# A minibinder against a Sphingobacterium glycoside hydrolase

The starting design is a 74-residue minibinder that pairs its third, fourth and fifth strands with strands of the target, a glycoside hydrolase family 16 protein from Sphingobacterium.

Target sequence: MACHVDAGGVGQVWEKYPRNGEIDIMEHLNFDNIIYQTTHSYYTLDLGQKENPKHFGTASVNIDAYNIYGISWYPDRIVFQLNGVDTFTYPRVDGVDPSQWPYDQPFYLLIDQQLGGSWVGEVNQDKLPVEMRVDWVKVYQ

Starting binder sequence: MKPYVLPPPELKGSKPGERRVRYEAPGDLPSPVEVEIEILATASSSVTVELPIDPRDEDGNLRVVVIEIEIKTR

Here is the predicted structure of the unmutated complex.
């Protein structure tokens, strides 16, 4: 057990990471029954403002099935979804450091599977191979 | 908006599964972009879909963008 799946994106136009921002639509570790939905920015990482507002949420997931992970990306908030149900919202906040909201620029969507690492631990050879399958990606405007 | 053209990376050290990437040119994405990816991995692997998504319209005004991804991780 040592698998990390990340579906999300990073800002493409502005400054270097993390000023350009990151939206992790889902992160899944190993065979856990939960997933993480997270925003990253200079505000949360360098200025340490991880709770003002809270920069992540969790949701329960059935790992034996396909799940639909999503966001509705508004000018003033990012609403995360799991299987069509809203889970976590990261709002734009007025009156704080402008690095709080880098999400007004183009992003690259990235989907990765990674074995091993500090977050997931050592690879368990007895559990290999592991599978990631993306059935579809849909983007609406 | 320009279409992107990055091939998926080759996988090494993993047992081969079917790997397919279907991609419609993005532009102003008025329709779903379909991507199918299947990885059966025995080592670290990465498949990168680089899809530029701009939350602004032609006049620079912010709009609503919805992204949905159907994934099975078991």
């Amino acid at each position: 057990m040592a698998c990390h799946v990340d579906a999300g994106g990073v800002g493409q136009v502005w400054e270097k990471y993390p000023r350009n921002g990151e939206i992790d639509i889902m992160e899944h570790l190993n065979f856990d029954n939960i997933i993480y939905q997270t925003t990253h920015s200079y505000y949360t990482l360098d200025l340490g403002q991880k709770e003002n507002p809270k920069h992540f949420g969790t949701a329960s997931v059935n790992i034996d099935a396909y799940n639909i992970y999503g966001i509705s990306w508004y000018p003033d908030r990012i609403v995360f979804q799991l299987n069509g149900v809203d889970t976590f919202t990261y709002p734009r906040v007025d009156g704080v450091d402008p690095s709080q909201w880098p999400y007004d620029q183009p992003f690259y969507l990235l989907i990765d599977q990674q074995l091993g690492g500090s977050w997931v631990g050592e690879v368990n050879q007895d559990k290999l191979p592991v599978e990631m399958r993306v059935d579809w990606v849909k983007v609406y405007q | 908006m320009k279409p992107y053209v990055l091939p998926p990376p080759e996988l090494k050290g993993s047992k081969p599964g079917e790997r397919r990437v279907r991609y419609e040119a993005p532009g102003d994405l008025p329709s779903p972009v379909e991507v199918e990816i299947e990885i059966l991995a025995t080592a670290s692997s990465s498949v990168t879909v680089e899809l530029p998504i701009d939350p602004r319209d032609e006049d620079g005004n912010l709009r609503v963008v919805v992204i949905e991804i159907e994934i099975k991780t078991r």

Binder strand 3 runs along target Val130 to Val137, and strand 4 along target Phe107 to Gln113. Strand 5 lies between two target segments, Asn67 to Trp73 and Arg133 to Tyr140. All structures and outcomes here are computed predictions, not laboratory measurements.

Each trial makes substitutions in the parent, the best binder up to that point, and is compared with it.

## Strands 3 and 5 and the C-terminus

In trial 1, one would expect the variant with Glu34Asp, Glu36Leu, Val65Ala and Ile67His to bind far more weakly than the parent. It cannot be placed reliably on the target. In the parent, Val65 rests against target Trp73, and Ile67 sits among target Ile25, Ile71 and Val139. Shrinking one and making the other polar plausibly spoils this hydrophobic packing. The parent stays.

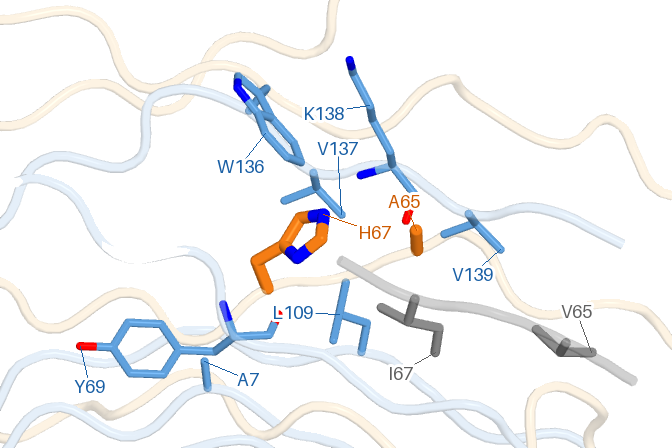
Ile67His and Val65Ala laid onto the parent's pose near target Tyr69, Leu109 and Val139, with old side chains gray, new ones orange and target residues blue. Dashes in these pictures mark polar contacts in a single prediction; a bond that most other predictions lack is treated as absent in the text.

Trial 2 tries Glu36Phe and Arg74Tyr, and predicted binding holds about steady. Phe36 replaces a like-charge approach to target Asp135 with packing. Tyr74 gives up the salt bridge to target Asp64 and lies against target Glu131 and Arg133, while Thr73 loses its hydrogen bond to target His28. Gains and losses may cancel, and neither substitution is kept.

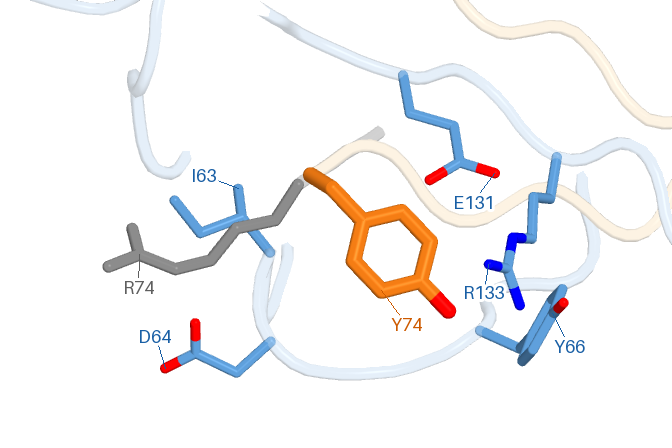
Arg74Tyr with target Ile63, Asp64, Glu131 and Arg133.

## The loops and strand ends

If Ser44Pro and Asp54Ser are applied, as in trial 3, binding is predicted to go up. Pro44 loses serine's hydrogen bond to the backbone of target Leu115. Ser54 keeps the contact with target Pro106, and nearby Arg56 gains a salt bridge to target Asp104. Removing a negative charge from this loop may favor that pairing. This variant becomes the parent.

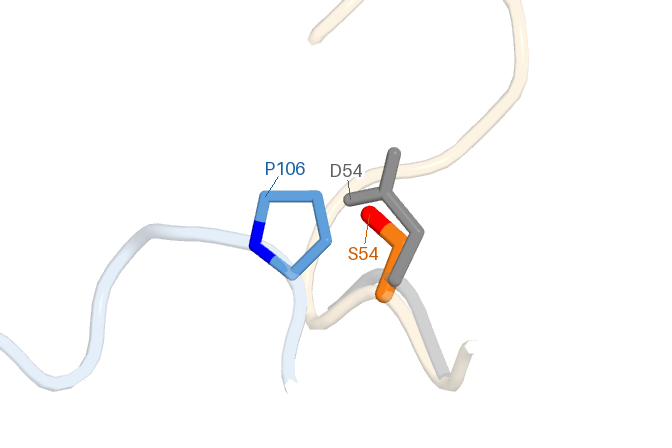
Asp54Ser beside target Pro106.

In trial 4, the variant with Ala41Tyr, Pro52Glu, Arg63Lys and Ile71Val seems, by prediction, to bind much less strongly. No dependable complex emerges. The parent's Pro52 lies against target Tyr108, Arg63 hydrogen-bonds to target Gln141, and Ile71 meets target Tyr69. Disturbing these contacts or crowding position 41 could be responsible. All four substitutions are dropped.

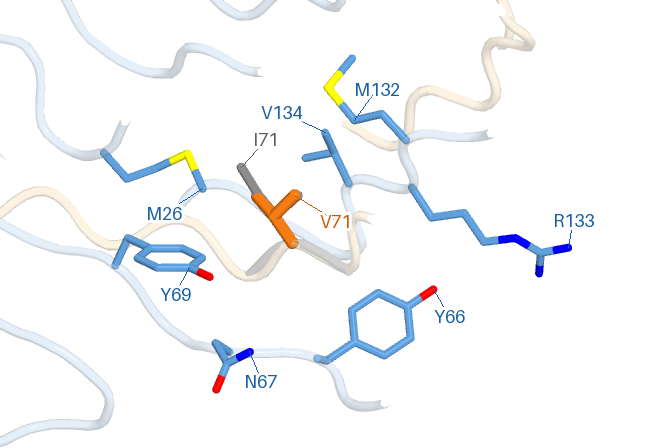
Ile71Val with target Met26, Asn67, Tyr69 and Met132.

Consider trial 5, with Val35Ile, Ala41Leu, Ser45Gly and Val64Pro, which improves predicted binding. Leu41 reaches target Gln113, Gln114 and Leu115, an area alanine only grazes, and Gly45 gains a backbone hydrogen bond to target Leu115. Ile35 and Pro64 stay by target Val137 and Tyr74, respectively. The binder's N-terminus also settles against target Tyr140 and Gln141. Fuller packing probably helps, and all four enter the parent.

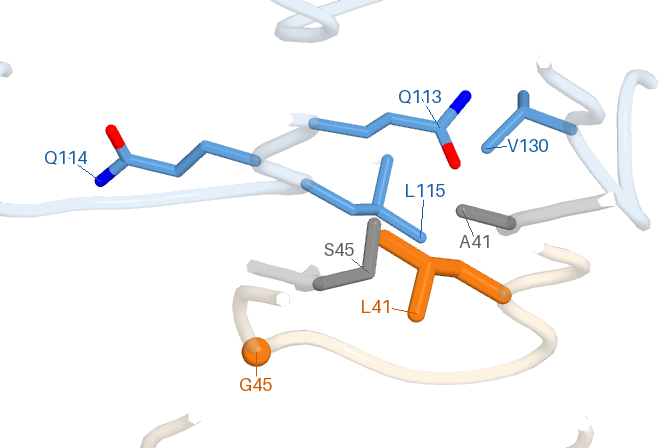
Ala41Leu and Ser45Gly, with the old binder laid onto the new pose, beside target Gln113, Gln114, Leu115 and Val130.

In trial 6, one would expect Tyr4Ala, Leu40Met, Leu41Lys and Ile69Phe to weaken binding greatly. Ala4 loses tyrosine's hold on target Val139 to Gln141. Met40 loses target Glu131, and Lys41 loses target Gln114. Phe69 leaves target Leu109, Ile111 and Val134 for Ile25 and Met26, suggesting that a ring fits poorly where isoleucine sits. The parent is unchanged.

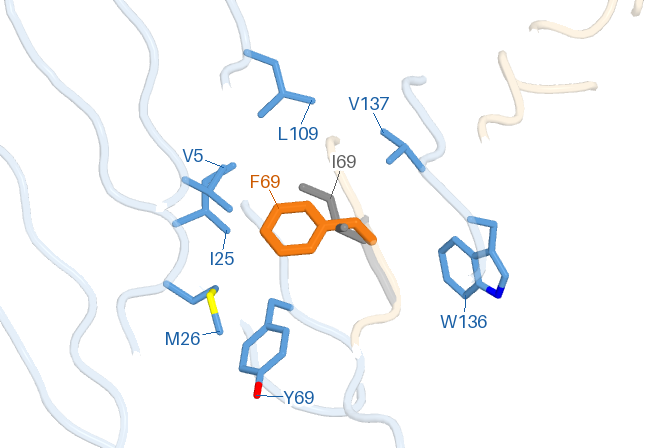
Ile69Phe among target Ile25, Met26, Tyr69, Leu109 and Val137.

Trial 7 tries Val5Pro, Glu10Lys, Leu40Met and Leu62Phe, and modelled binding rises. Positions 5 and 10 make no lasting target contact, and Met40 stays on target Pro129. Leu62 meets target Pro75 and Asp104, whereas Phe62 lies against target Trp73, Tyr74 and Pro75. Aromatic packing is a plausible source of the gain, though it is not tested alone. The set is carried forward, which suggests that Met40 is not the main problem in trial 6.

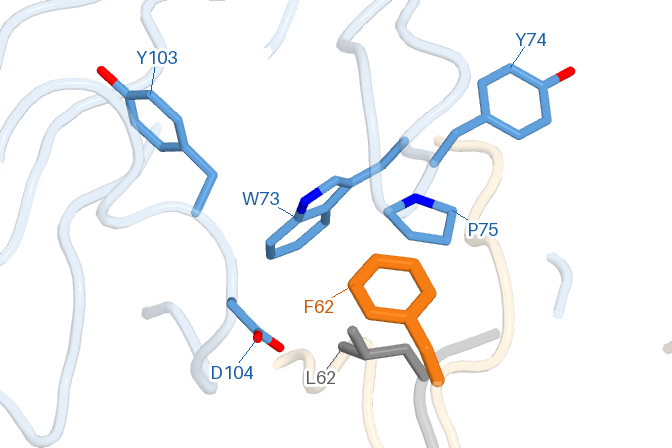
Leu62Phe with target Trp73, Tyr74, Pro75 and Asp104.

## Strand 4 and the hydrophobic core

If Thr48Arg and Arg56Glu are applied in trial 8, predicted binding goes down. Arg48 keeps threonine's contacts and adds a salt bridge to target Asp112, but Glu56 forfeits the bridge to target Asp104. Reversing the charge near that aspartate may cost more than the new pair returns. Neither is kept.

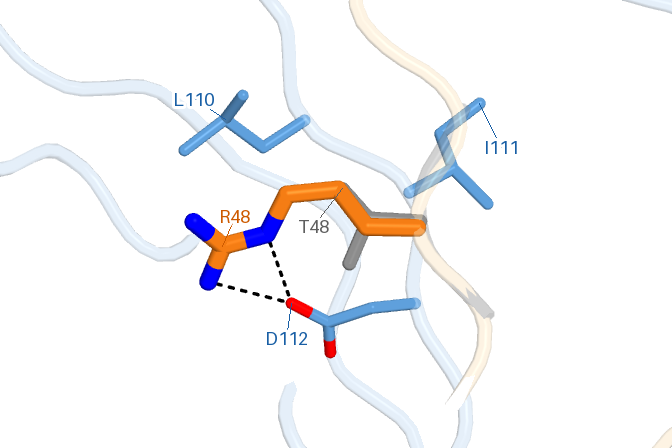
Thr48Arg beside target Leu110 and Asp112.

In trial 9, the Pro44Leu and Ile67Asp variant appears, by prediction, to bind far less strongly. Its position on the target is unresolved. The parent's Pro44 touches target Trp119, but the likelier trouble is a carboxylate among target Ile25, Ile71 and Val139, where little could offset the charge. The parent stays.

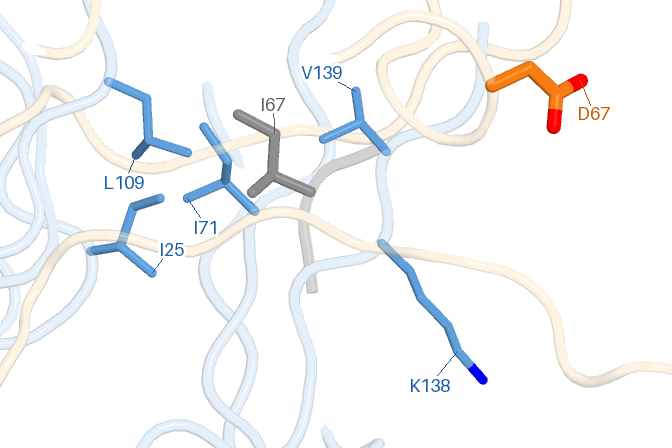
Ile67Asp laid onto the parent's pose among target Ile25, Ile71 and Val139.

Consider Glu50Ala, Leu51Ala and Phe62Tyr in trial 10, which sharply worsen predicted binding. Ala50 loses packing with target Tyr108 and Leu110. Ala51 keeps its backbone bond to target Leu109 but loses the side-chain contact. Tyr62 hydrogen-bonds to target Asp104 and leaves Trp73 and Tyr74, and the binder's N-terminus loosens. Lost nonpolar contact may outweigh the new bond, and the variant is set aside.

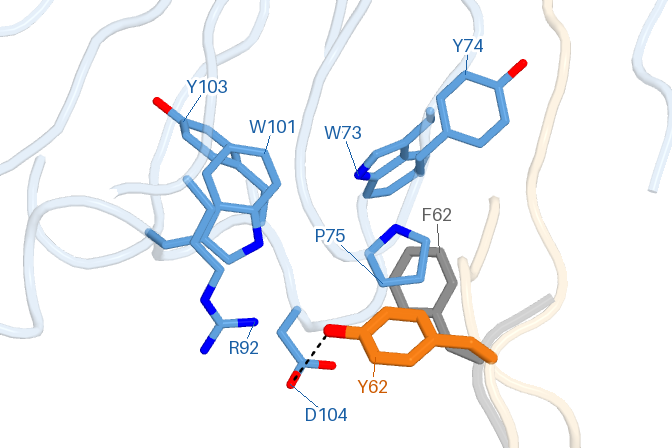
Phe62Tyr with target Trp73, Tyr74, Pro75 and Asp104.

In trial 11, one would expect much weaker binding from Thr42Glu, Thr48Glu, Ile53Leu and Ile69Tyr. Position 42 stays peripheral, Leu53 adds target Trp73, and Glu48 loses contact with the like-charged target Asp112. Tyr69 of the binder hydrogen-bonds to the backbone of target Gly8 but leaves target Leu109 and Val134. As with phenylalanine, the ring may be too bulky here. None is adopted.

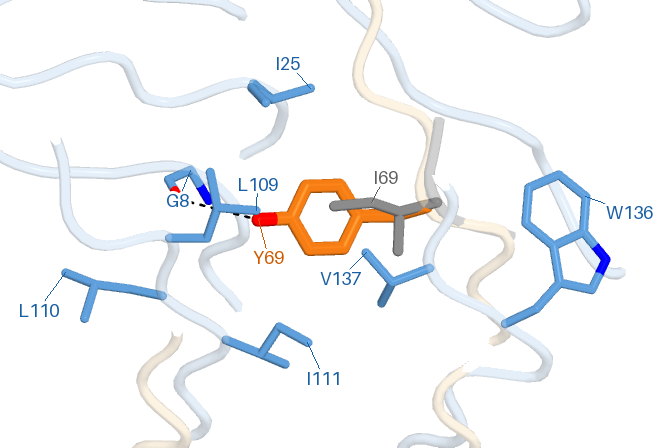
Ile69Tyr among target Gly8, Ile25, Leu109, Ile111 and Val137.

## The N-terminus and the paired strands

Trial 12 tries Met1Leu, Arg19Val and Glu50Ser, and computed binding rises. Leu1 touches target Tyr140 and Gln141 just as methionine does, position 19 has no stable target contact, and Ser50 only brushes target Tyr108 and Leu110. The contacts do not explain the gain, though it suggests that glutamate's packing at position 50 is dispensable. This variant becomes the parent.

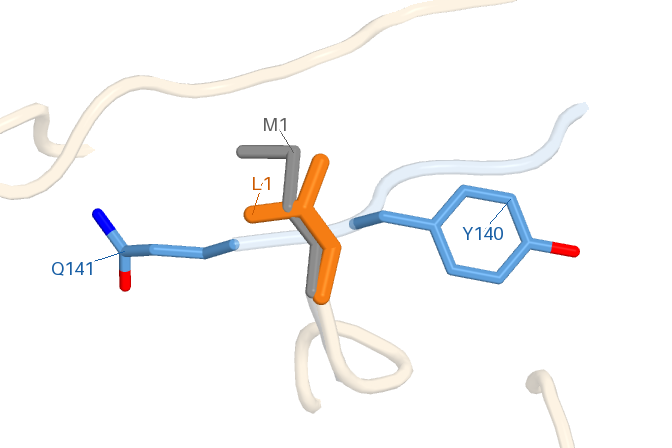
Met1Leu beside target Tyr140 and Gln141.

If Pro3Lys, Ile37Val and Val49Glu are applied in trial 13, binding is predicted to fall steeply. No trustworthy placement results. In the parent, Pro3 rests on target Tyr140, Ile37 meets target Ile111 and Val134, and Val49 pairs with the backbone of target Ile111. Less bulk and a new charge near that isoleucine could both hurt. The parent stays.

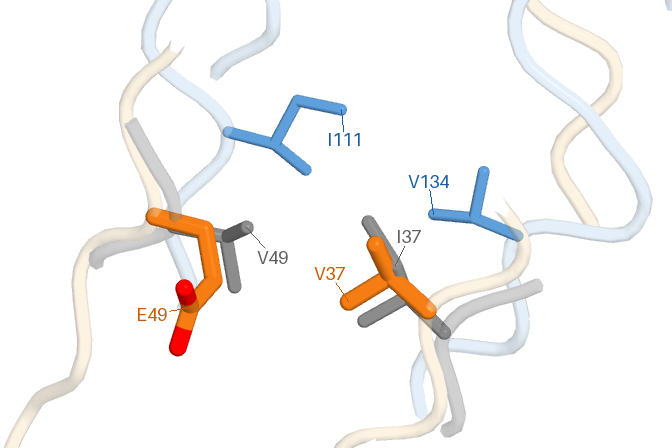
Ile37Val and Val49Glu with target Ile111 and Val134.

In trial 14, the variant with Tyr4Ile, Arg63Ser and Ile71Tyr seems to bind less strongly in the prediction. Ile4 loses target Tyr140, while Ser63 keeps arginine's contacts with target Gln141. Tyr71 adds target Val5, Val134 and a hydrogen bond to His28, but binder Ile37 and Ile69 lose contact with target Val134 and Leu109, respectively. The ring may displace neighboring packing. None is kept.

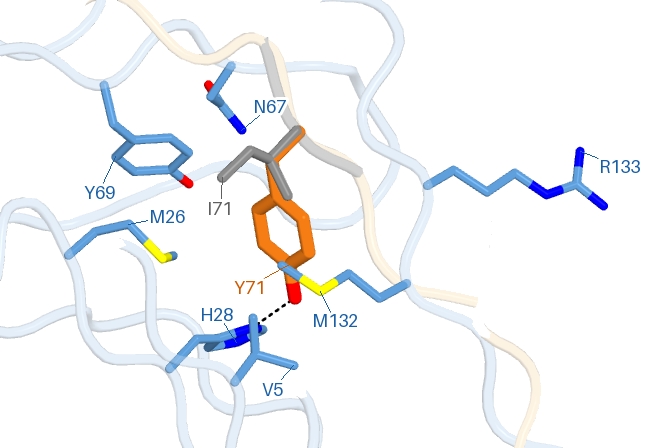
Ile71Tyr among target Val5, Met26, His28, Tyr69 and Met132.

Consider Leu6Gly, Ile39Glu, Ala43Lys and Val65Asp in trial 15, which greatly worsen modelled binding. Gly6 loses target Val139, and Lys43 stays marginal. Glu39 keeps isoleucine's contacts but brings a charge against target Met132. Asp65 loses both backbone pairing and packing with target Trp73, and Phe62 leaves that ring too. Acidic groups probably suit these nonpolar sites poorly, and the variant is dropped.

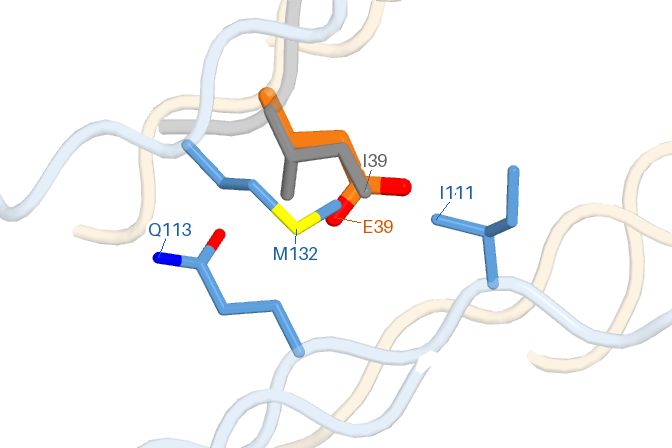
Ile39Glu with target Ile111, Gln113 and Met132.

In trial 16, one would expect Val19Arg, Ile53Val and Val65Ile to weaken binding. Arg19 again has no lasting target contact. The shorter Val53 touches target Phe107 but no longer reaches Leu109 or Val139, while Ile65 keeps target Trp73 and trades Gln141 for Val139. Moving bulk between these positions may worsen the fit, although undoing Arg19Val could also matter. The parent stays.

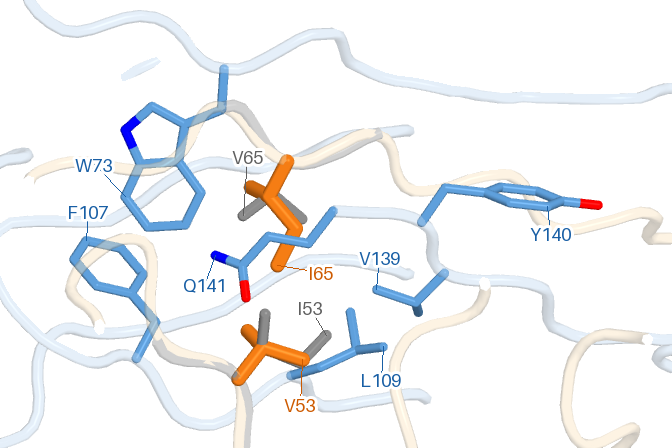
Val65Ile and Ile53Val with target Trp73, Phe107, Leu109 and Val139.

Trial 17 tries Glu36Asp, Pro55Arg, Ile67Arg and Lys72Glu, and predicted binding drops heavily. The complex cannot be modelled with confidence. Asp36 retains the negative charge that the parent holds near target Asp135. Pro55 normally rests against target Trp73, and Lys72 against target Ala65 and Tyr66. Arg67 is a leading suspect, since histidine and aspartate there also accompany an unresolved complex. None is adopted.

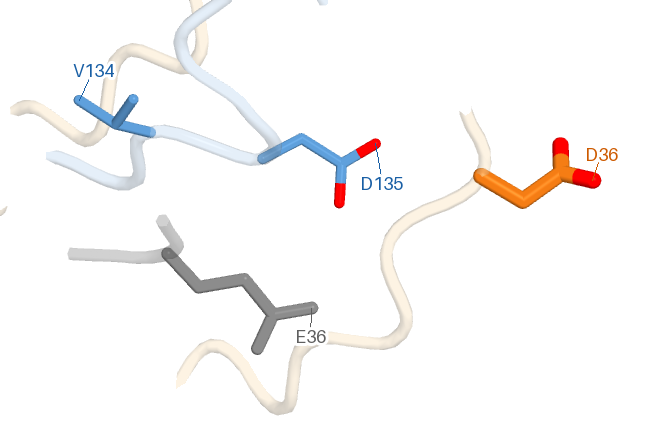
Glu36Asp laid onto the parent's pose beside target Val134 and Asp135.

If Leu41Asn, Ser50Asp, Ser54Gln and Arg63Glu are applied in trial 18, binding is expected to go far down. Asn41 hydrogen-bonds to the backbone of target Gln113 but gives up packing with Gln113 and Gln114. Asp50 touches target Leu110, Gln54 loses a backbone bond to target Gln141, and Glu63 keeps arginine's contacts. Thinner packing and added negative charge may both contribute. The parent is unchanged.

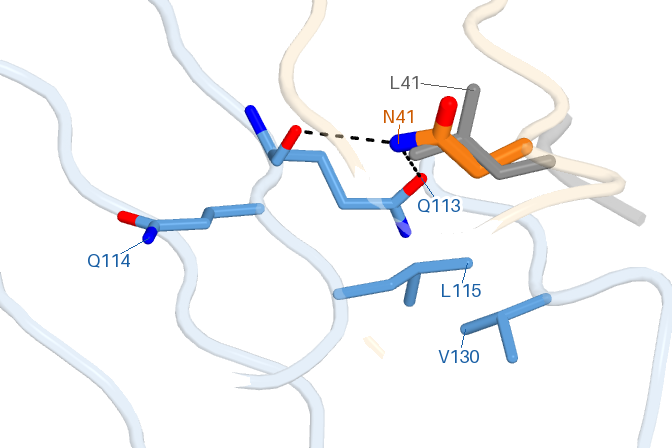
Leu41Asn with target Gln113, Gln114, Leu115 and Val130.

In trial 19, the Pro3Lys and Glu70Asp variant appears, by prediction, to bind less strongly. Lys3 still meets target Tyr140, and Asp70 keeps glutamate's partners, including target Tyr66, Asp135 and Trp136. Binder Ile71 loses target Met132, but the contacts otherwise offer little explanation. Neither substitution is kept.

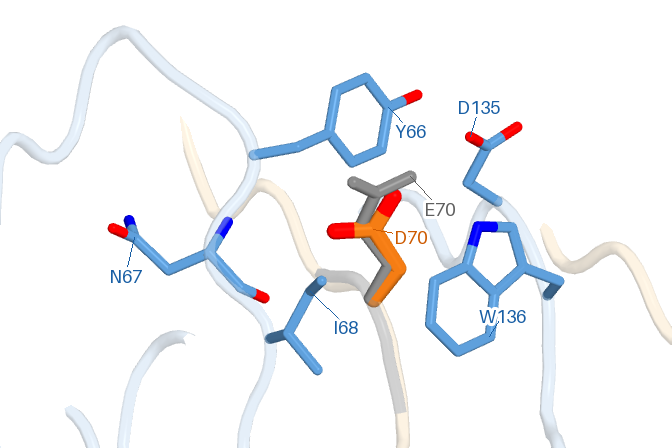
Glu70Asp with target Tyr66, Ile68, Asp135 and Trp136.

## What the target favors

The best design is the trial 12 variant, which also carries the substitutions from trials 3, 5 and 7. Its interface is modelled with confidence, and it is predicted to bind far better than the starting design.

Final binder sequence: LKPYPLPPPKLKGSKPGEVRVRYEAPGDLPSPVEIEIEIMLTAPGSVTVSLPISPRDEDGNFRPVVIEIEIKTR

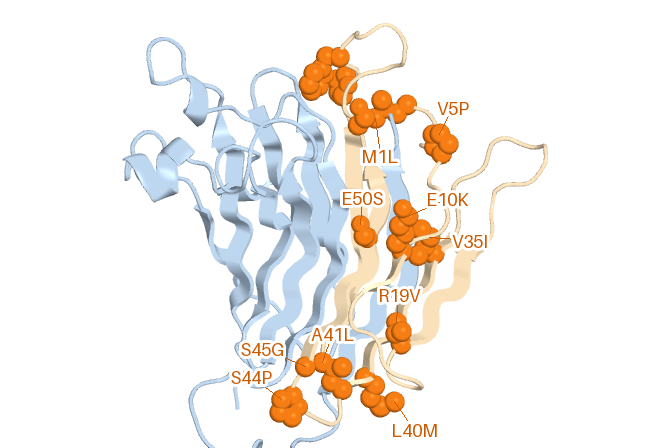
The whole final complex, with the target pale blue, the binder pale orange and side chains that differ from the start as orange spheres.

Because every trial combines substitutions, preferences at single positions are inferences. The predictions favor three paired binder strands with closely fitted aliphatic side chains: isoleucine at 37, 39, 53, 67, 69 and 71, leucine at 51, and valine at 49 and 65. These cover a largely hydrophobic target surface that includes Ile25, Trp73, Leu109, Ile111, Met132, Val134 and Val139.

Around that core, the predictions favor binder Leu41 against target Gln113 to Leu115, with Gly45 nearby. They also favor Phe62 against target Trp73 to Pro75, Tyr4 against target Val139 to Gln141, and a small neutral residue at 54 with Arg56 paired to target Asp104.

The changes to avoid, by prediction, are polar or charged side chains at binder position 67, acids at 39, 49 and 65, rings at 69 and 71, and shorter side chains in the core. A new hydrogen bond or salt bridge is not expected to make up for lost packing.